Design review: an antibody Fv against the ABM domain-containing protein from Roseobacter

Target K84 is the most distinctive residue of this site: a basic side chain on a helix, with greasy M80 and L83 close by in sequence. Strand residues V11 and M93 add further hydrophobic surface, while E72 and E88 supply negative charge. The binder is an antibody Fv, with heavy-chain residues marked H: and light-chain residues L:, numbered sequentially along each chain. Structures and binding outcomes alike are computed here, not measured, and may be mistaken.

Target sequence: MGVSEPVAEVVTFRLATGVAPEEFLKAANGIAPFLRASGAVISRTLSVDADGLWTDHITWTSMSAAKTAAQELMQRPEAMPMLKAIEEGSATMRHAPIMLTMD

Starting design: VH: QVQLVQSGAEVKKPGASVKLSCKASGFTSGVHLYSWVRQAPGQGLEWMGEINNIFPTPNYAQKFQGRVTITADTSTSTAYMELSSLRSEDTAVYYCARIDIDYKITSRGRTLQISVSWGQGTLVTVSS VL: DIQMTQSPSSLSASVGDKVTITCHASQGIDNRLAWYQQKPGKAPKPLIYAASNLHSGVPSRFSGGGSGADYTLTISSLQPEDFATYYCQQTYTPPKTFGQGTKVEIK

The predicted pose of the binder on its target:
């Protein structure tokens, strides 16, 4: 019996033309019920740098949970405002096992 | 009205590769994905893989992992599927489909609105 | 992978009959279920998405239902143009597998 390793999901992206940061934050928070319902999210942080590059960092309980959720997101009506706000072609998504966490 | 036009029929020998195209027109910009589905003579539909325009890392059926490459070019609104190391069992009609995804607001919140369009299919024949 | 099993594999029916086709998924798929109609030599035509929503232009005699792992397509009064093969597809998780098909033939 193994315990699944926690997984970092790191998505970087830019906002589509005309999308205000405040508008995007509302859209990004709109997927919180979906994320909670998975039962597999440990944490989420959303940040943006001075150049307008956003990072959505989600820690998942397992790689399987992270990848399943990434696929399901495209089919969630609550995700559509967020997805439509992302500049086409700007997003990258990476998944990696977490090797160290500091309390 | 969304239309998908696929490239023409191909005849290939075993061991070769084929790259098919699927050009979309008449769509509204937004969230979408392309799927590639094949149908061998007299058989059912078999899902091969897909790619979406937001997170463009494709997903493939395990059966095709390592032999299939799906890409999309947003500037030309064209999806591609390449299948390598062809065998006679790969003889099929290959379809592309485009799924356009949106939502509407109802009294109960947001509900999905989905449009699905299929290309005309491309016959790929693999024979010695 | 999620296996999709349709019943029946084929059926014979007359114009005016009510036809019901079932689709069983090997696990729950949360209503992520599509139905397609296909005639020989033609691409599939979308009928239903999300288990019960009709695509635009689909006649109201078509309806979808079910939940969890078990879904149905119903044609309330079969018309001559409805003789075709019908496929379900789970759209819950890749690979987005299809059922084996149900051929509806004239009796």
């Amino acid at each position: 019996m193994g315990v699944s390793e926690p997984v970092a999901e790191v998505v970087t992206f830019r906002l589509a033309t005309g999308v205000a940061p405040e508008e995007f934050l509302k859209a990004a928070n709109g997927i919180a019920p979906f994320l909670r319902a998975s039962g597999a999210v440990i944490s989420r942080t959303l940040s943006v740098d001075a150049d307008g590059l956003w990072t959505d960092h989600i820690t998942w309980t397992s790689m399987s949970a992270a990848k399943t959720a990434a696929q399901e997101l495209m089919q969630r009506p609550e995700a559509m405002p967020m997805l439509k706000a992302i500049e086409e072609g700007s997003a990258t998504m990476r998944h990696a096992p977490i090797m160290l966490t500091m309390d | 009205q969304v239309q998908l036009v696929q490239s023409g029929a191909e005849v290939k020998k075993p061991g070769a590769s084929v790259k098919l195209s699927c050009k979309a027109s008449g769509f509204t910009s937004g969230v979408h994905l392309y799927s590639w589905v094949r149908q061998a003579p007299g058989q059912g539909l078999e899902w091969m893989g897909e790619i979406n325009n937001i997170f463009p890392t494709p997903n493939y059926a395990q059966k095709f992992q390592g032999r299939v490459t799906i890409t999309a070019d947003t500037s030309t609104s064209t999806a591609y599927m390449e299948l390598s190391s062809l065998r006679s069992e790969d003889t099929a009609v290959y379809y592309c489909a485009r799924i356009d995804i949106d939502y509407k607001i109802t009294s109960r919140g947001r509900t999905l609105q989905i449009s699905v369009s299929w290309g005309q299919g491309t016959l790929v024949t693999v024979s010695s | 992978d999620i296996q999709m099993t349709q019943s029946p594999s084929s059926l014979s029916a007359s114009v005016g009959d009510k036809v019901t086709i079932t689709c069983h998924a090997s696990q729950g798929i949360d209503n992520r279920l599509a139905w397609y109609q296909q005639k020989p030599g033609k691409a599939p035509k979308p009928l239903i998405y999300a288990a019960s929503n009709l695509h635009s232009g689909v006649p109201s005699r078509f309806s979808g239902g079910g939940s969890g792992a078990d879904y149905t397509l119903t044609i309330s009064s079969l018309q001559p143009e409805d003789f075709a093969t019908y496929y379900c597809q789970q759209t819950y998780t890749p690979p987005k597998t299809f059922g084996q098909g149900t051929k509806v033939e004239i009796k």

In the starting model, H:D102 forms a salt bridge with target K84, and H:F55 sits on the hydrophobic patch of V11, L83, A91 and M93. H:N53 hydrogen-bonds to E88, and L:R32 pairs with E72. This design is the first reference. Each mutant below is built on the reference of the moment.

1. The first mutant is H:F55V/H:N59L/H:Y103F/L:Y92M. In the reference, H:F55 packs on target V11, L83, A91 and M93, and H:Y103 on M80 and P81. H:N59 lies near Q71, and L:Y92 near E72 and Q75. Predicted binding change for the mutant: a decrease, so the reference stays. H:V55 keeps only M93, while the other three substituted residues hold much the same contacts as before. L:R32 also stops packing on Q75. A likely reason is that valine, smaller and without a ring, covers less of the hydrophobic patch, though the four substitutions are not separated.

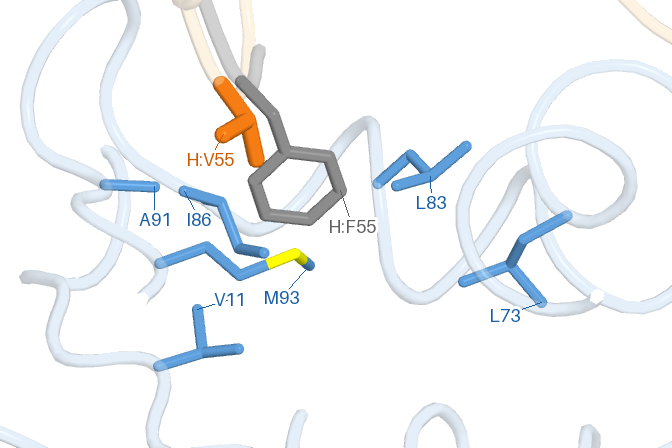
H:F55V near target V11, L73, L83, I86, A91 and M93, with the old side chain in gray, the new one in orange and the target's residues in blue. These views use one predicted model apiece and draw its polar contacts as dashes; only those that persist from model to model count as bonds in the text.

2. Next is H:D102Q/H:I105D. H:D102 holds the salt bridge with target K84; H:I105 has no steady contact with the target. Mutant versus the reference, predicted binding: a large advantage to the reference, which is kept. H:Q102 has no steady target contact, and neither does H:D105. H:V31 lets go of L83 and K84, while H:F55 gains I86 and H:I101 gains M74. Neutral glutamine cannot pair with the lysine's charge, which probably contributes, but the share of H:I105D is unknown.

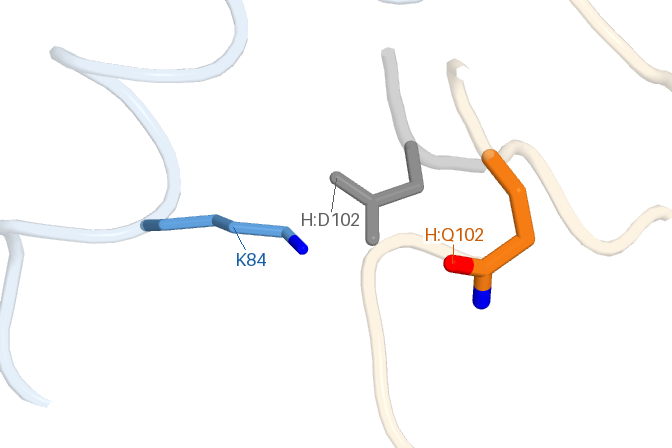
H:D102Q beside target K84.

3. This mutant is H:I54L/H:D102Q. H:I54 packs on target L83 and I86, and H:D102 again forms the salt bridge with K84. Given these substitutions, the variant is expected to fall far short of the reference in binding the target; the reference is unchanged. The modelled pose shifts. H:L54 packs on M74 and L83 but leaves I86, and H:Q102 finds no steady partner. The side chains of H:T57 and H:Y103 gain hydrogen bonds to the backbone of M93 and Q75. The lost charge pairing at K84 is again a plausible cause, with the effect of H:I54L unresolved.

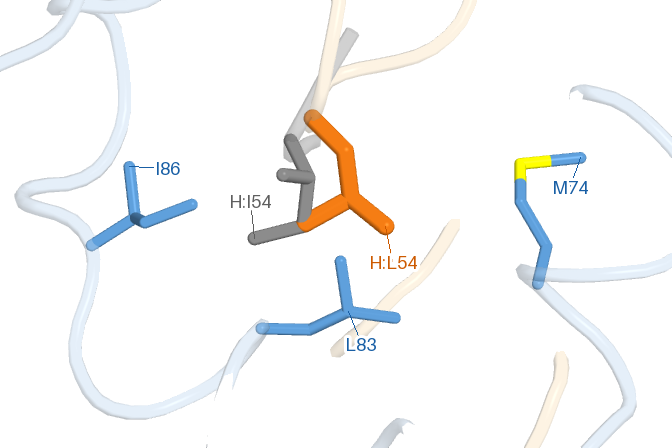
H:I54L near target M74, L83 and I86.

4. The mutant is H:I101L/H:Y103D. H:I101 packs on target M80, and H:Y103 on M80 and P81. With both substitutions, the overall complex is predicted to be more tightly bound, and this mutant becomes the new reference. H:D103 packs on P77 and M80 and forms a salt bridge with K84, while H:L101 only comes near M74 and M80. H:R110 gains packing on E78, and H:F55 loses V11. The inference is that a second acid suits the basic K84, although the pair was tried only together.

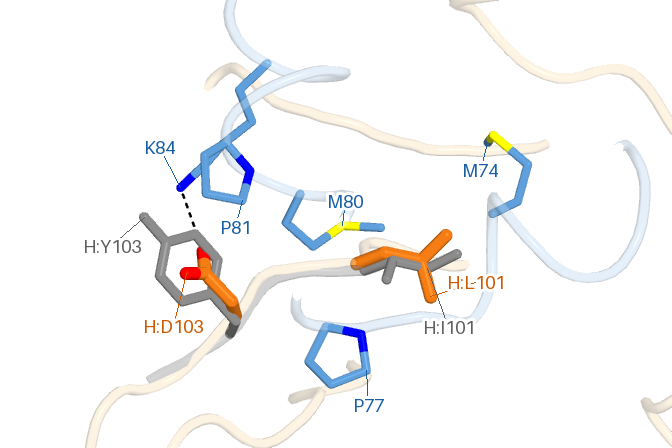
H:Y103D and H:I101L near target M74, P77, M80, P81 and K84.

5. Now H:F55Q/H:R110G/H:T111S/L:T91N. H:F55 packs on target L83, A91 and M93, and H:R110 on P77 and E78. H:T111 lies near P77, and the backbone of L:T91 hydrogen-bonds to Q75. Predicted binding change for the mutant: a large decrease, so it is not carried forward. H:Q55 touches A91, T92 and M93 but not L83. H:G110 is merely near P77, H:S111 has no steady contact, and L:N91 keeps its backbone bond. New backbone hydrogen bonds from H:N53 to G89 and H:I54 to A91 do not rescue the prediction. Polar glutamine probably suits the greasy patch poorly, but the set cannot be split.

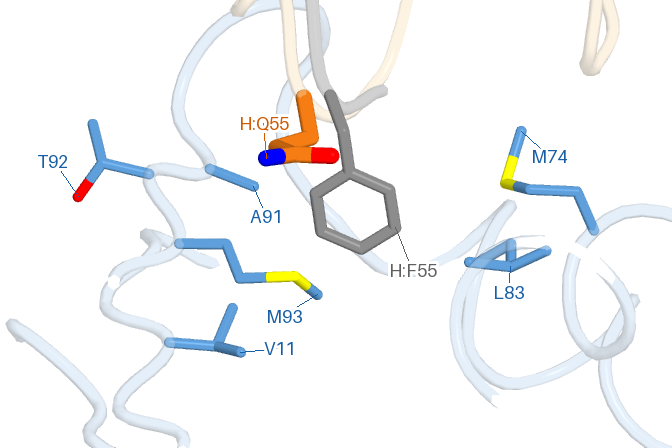
H:F55Q near target V11, M74, L83, A91, T92 and M93.

6. The mutant is H:V31F/H:F55W/L:T91V/L:P94R. H:V31 packs on target M74, M80, L83 and K84; H:F55 on L83, A91 and M93; L:P94 on Q71. L:T91 makes its backbone hydrogen bond to Q75. Mutant versus the reference, predicted binding: roughly a tie, and the reference stays. H:W55 keeps its old contacts and adds M74 and T92, while H:F31 gives up K84. L:V91 retains the backbone bond, and L:R94 adds one to Q71. H:N52 and H:I54 lose packing on M74 and L83. Gains and losses may offset each other, with tryptophan preserving an aromatic surface at position 55.

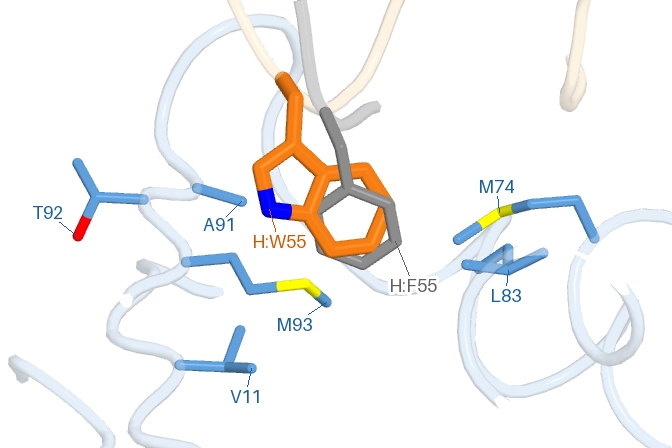
H:F55W near target V11, M74, L83, A91, T92 and M93.

7. Here the substitutions are H:G30P/H:H32Y/H:T111E/L:P94V. H:G30 has no steady target contact, H:H32 is only near E88, H:T111 is near P77, and L:P94 packs on Q71. Given this set, the variant is expected to surpass the reference in binding the target, and it becomes the new reference. H:P30 packs on K84, and H:Y32 hydrogen-bonds to E88. H:E111 stays near P77, L:V94 draws back from Q71, and H:R110 loses E78. The new polar contact with acidic E88 may help, but no one substitution can claim the gain.

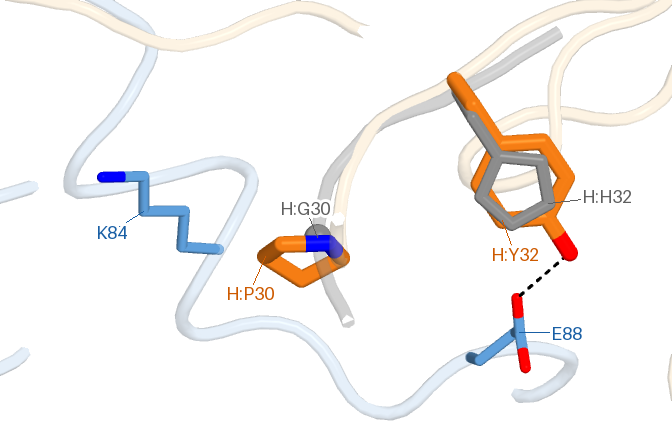
H:H32Y and H:G30P near target K84 and E88.

8. The next mutant is H:F55W/L:Y92N. H:F55 packs on target V11, L83, A91 and M93, and the backbone of L:Y92 hydrogen-bonds to Q75. With these substitutions, the overall complex is predicted to be about as tightly bound, so the reference is retained. H:W55 reaches A70, L73 and M74 and keeps L83 and M93, but leaves V11 and A91. L:N92 preserves the backbone bond. H:L112 loses P77, and L:R32 loses its hydrogen bond to Q75. The larger aromatic ring seems to exchange some hydrophobic contacts for others.

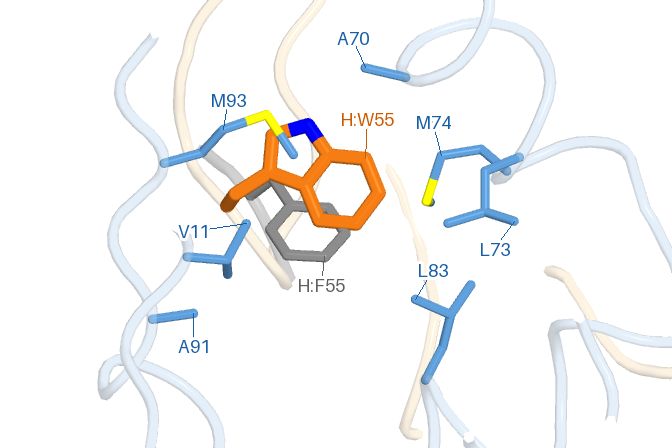
H:F55W near target V11, A70, L73, M74, L83, A91 and M93.

9. This mutant is H:V31I/H:N52F/H:F55S/H:D103W. H:V31 packs on target L83 and K84, H:N52 on M74, and H:F55 on V11, L83, A91 and M93. H:D103 packs on P77 and M80 and pairs with K84. Predicted binding change for the mutant: a large decrease; the reference stands. The model gives no dependable placement for the mutant, so contacts cannot explain the result. Losing the negative charge opposite K84 is one plausible contributor.

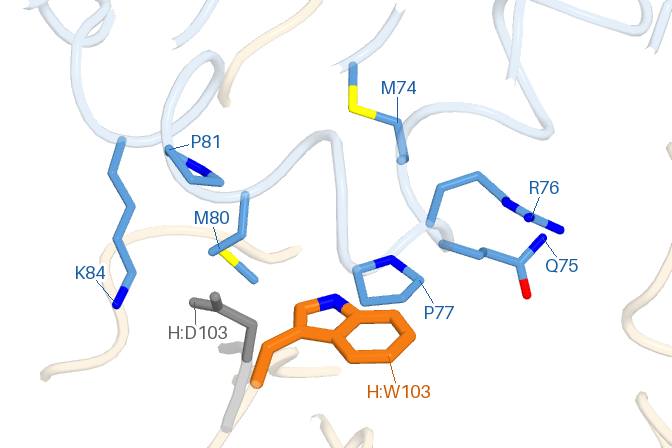
H:D103W near target M74, Q75, R76, P77, M80, P81 and K84.

10. The mutant is H:N53Y/H:I54L/H:D102Q/H:R110T. H:N53 hydrogen-bonds to and packs on target E88, H:I54 packs on L83 and I86, H:D102 pairs with K84, and H:R110 packs on P77. Mutant versus the reference, predicted binding: a large advantage to the reference, which remains in place. H:Y53 still packs on E88 without the hydrogen bond, H:L54 loses I86, and H:T110 keeps P77. H:Q102 is near M80 and K84 but has no charge to offer the lysine, a likely part of the loss.

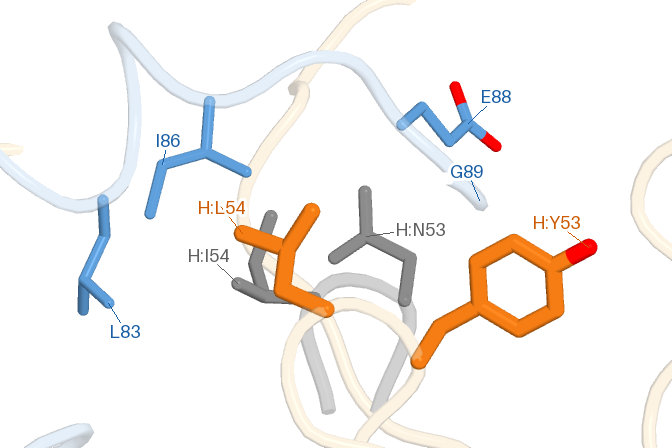
H:I54L and H:N53Y near target L83, I86, E88 and G89.

11. Next comes H:I54L/H:F55Y/H:N59F/H:L101F. H:I54 packs on target L83 and I86, H:F55 on V11, L83, A91 and M93, and H:L101 on M80. H:N59 hydrogen-bonds to Q71. Given these substitutions, the variant is expected to fall short of the reference in binding the target; nothing is carried forward. H:L54 loses I86, H:Y55 loses L83, and H:F59 packs on Q71 without the hydrogen bond. H:F101 adds M74, but H:L112 leaves M80. Tyrosine's extra polar group may be less at home in the hydrophobic patch, though the set leaves this open.

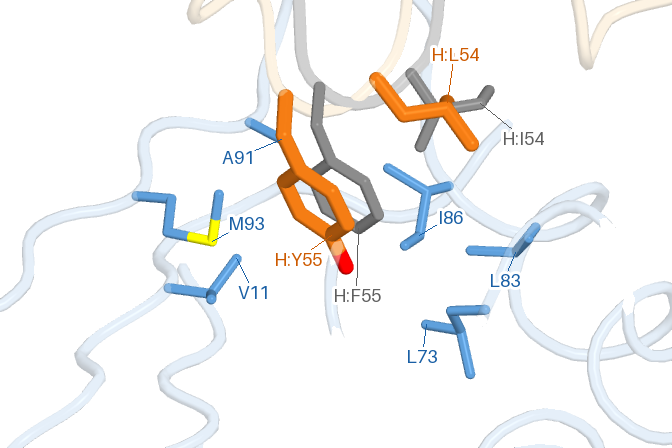
H:F55Y and H:I54L near target V11, L73, L83, I86, A91 and M93.

12. The substitutions are H:N53D/H:F55Y/H:L101W/H:D103T. H:N53 hydrogen-bonds to and packs on target E88, H:F55 covers V11, L83, A91 and M93, and H:L101 packs on M80. H:D103 packs on P77 and M80 and pairs with K84. With this set, the overall complex is predicted to be far more loosely bound, and the reference is kept. Again the mutant has no reliable modelled placement, so there are no new contacts to interpret. An aspartate facing acidic E88 would be expected to repel it, one possible factor among several.

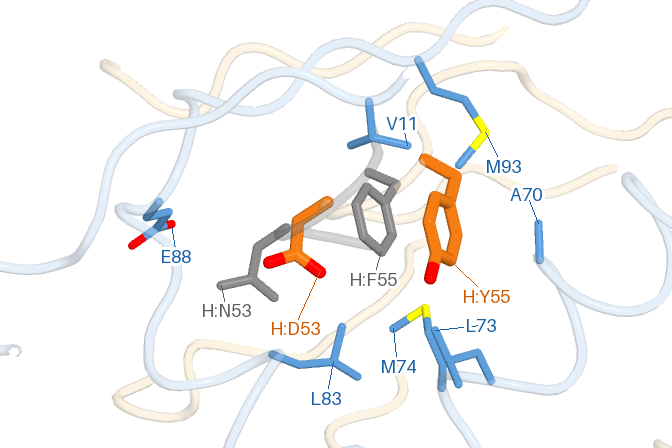
H:F55Y and H:N53D near target V11, A70, L73, M74, L83, E88 and M93.

13. This mutant is H:R110K/L:K96Y. H:R110 packs on target P77; L:K96 has no steady target contact. Predicted binding change for the mutant: essentially none, so the reference stays. H:K110 still packs on P77, and L:Y96 comes near Q75. L:V94 gains packing on Q71, while H:L112 loses P77 and M80. Lysine resembles arginine in charge and length, which may explain why the change is tolerated.

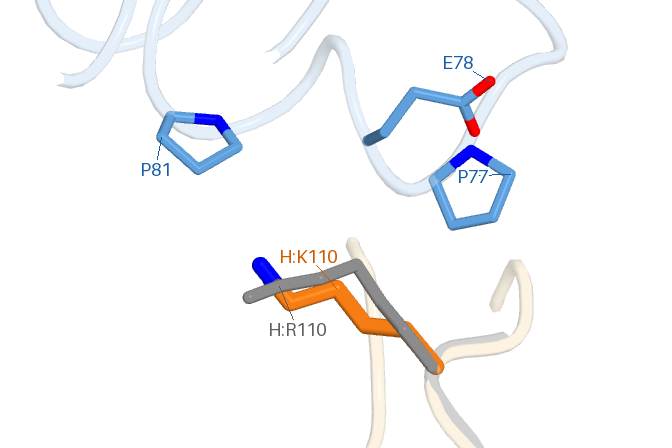
H:R110K near target P77, E78 and P81.

14. The mutant is H:V31I/H:Y32K/H:N53K/L:R32Q. H:V31 packs on target L83 and K84, H:Y32 hydrogen-bonds to E88, and H:N53 hydrogen-bonds to and packs on E88. L:R32 pairs with E72 and also contacts Q75. Mutant versus the reference, predicted binding: a large advantage to the reference, which is unchanged. H:I31 adds M80, and H:K32 forms a salt bridge with E88. H:K53 packs on E88 and gains a backbone bond with G89, but its side-chain hydrogen bond is gone. L:Q32 only approaches Q75 and R76. Leaving E72 without its charged partner may outweigh the new salt bridge at E88.

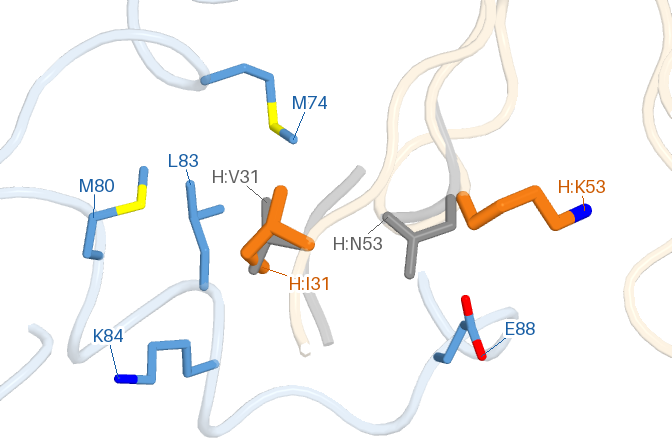
H:V31I and H:N53K near target M74, M80, L83, K84 and E88.

15. Here the mutant is H:V31L/H:D102K/L:R32H/L:V94T. H:V31 packs on target L83 and K84, H:D102 pairs with K84, L:R32 pairs with E72 and contacts Q75, and L:V94 is near Q71. Given these substitutions, the variant is expected to fall short of the reference in binding the target, and it is set aside. H:L31 packs on M74, M80 and L83 but not K84. H:K102 has no steady contact, L:H32 hydrogen-bonds to E72, and L:T94 packs on Q71. H:F55 loses L83. A positive side chain at position 102 is a poor match for K84, which probably contributes.

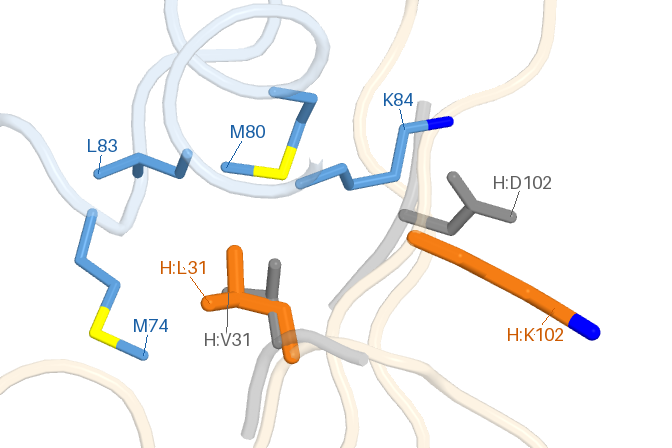
H:V31L and H:D102K near target M74, M80, L83 and K84.

The best design overall is the mutant from paragraph 7, which also carries H:I101L/H:Y103D from paragraph 4. It is predicted to bind better than the starting design.

Final design: VH: QVQLVQSGAEVKKPGASVKLSCKASGFTSPVYLYSWVRQAPGQGLEWMGEINNIFPTPNYAQKFQGRVTITADTSTSTAYMELSSLRSEDTAVYYCARIDLDDKITSRGRELQISVSWGQGTLVTVSS VL: DIQMTQSPSSLSASVGDKVTITCHASQGIDNRLAWYQQKPGKAPKPLIYAASNLHSGVPSRFSGGGSGADYTLTISSLQPEDFATYYCQQTYTVPKTFGQGTKVEIK

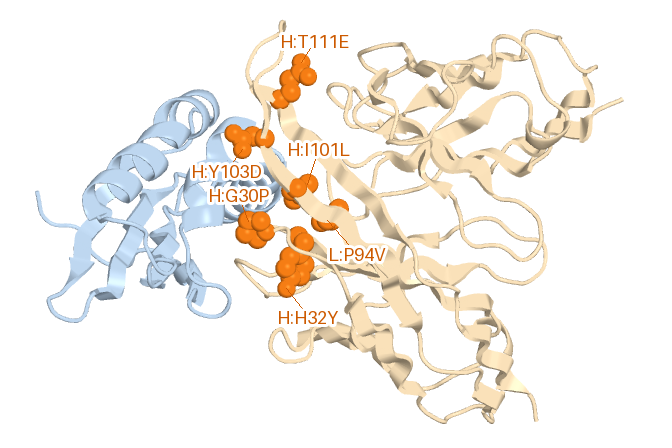
The whole final complex, with the target in pale blue, the binder in pale orange and the side chains that differ from the start as orange spheres.

What this target wants, as far as the predictions favor anything, is acid at K84, an aromatic ring on the hydrophobic patch, and well-matched polar partners at the two glutamates. Every substitution came with at least one other, so these are leanings, not isolated effects.

Keep aspartate at H:102 and H:103, facing K84. Every set that replaced H:D102 with glutamine or lysine lost ground, as did those that replaced H:D103 with tryptophan or threonine. At H:55, keep phenylalanine; tryptophan held level twice, while valine, glutamine, serine and tyrosine all appeared in weaker sets. Beside it, isoleucine at H:54 is the safer choice, since leucine appeared only in losing sets and gave up I86 each time.

Near E88, the predictions favor asparagine at H:53 and tyrosine at H:32. Near E72, they favor arginine at L:32, because glutamine and histidine both came with losses. H:R110 tolerates lysine, and L:91 contacts Q75 through its backbone, a bond that survived both side-chain changes tried there. Above all, avoid removing the acids opposite K84, putting small or polar side chains at H:55, or placing another acid against E88.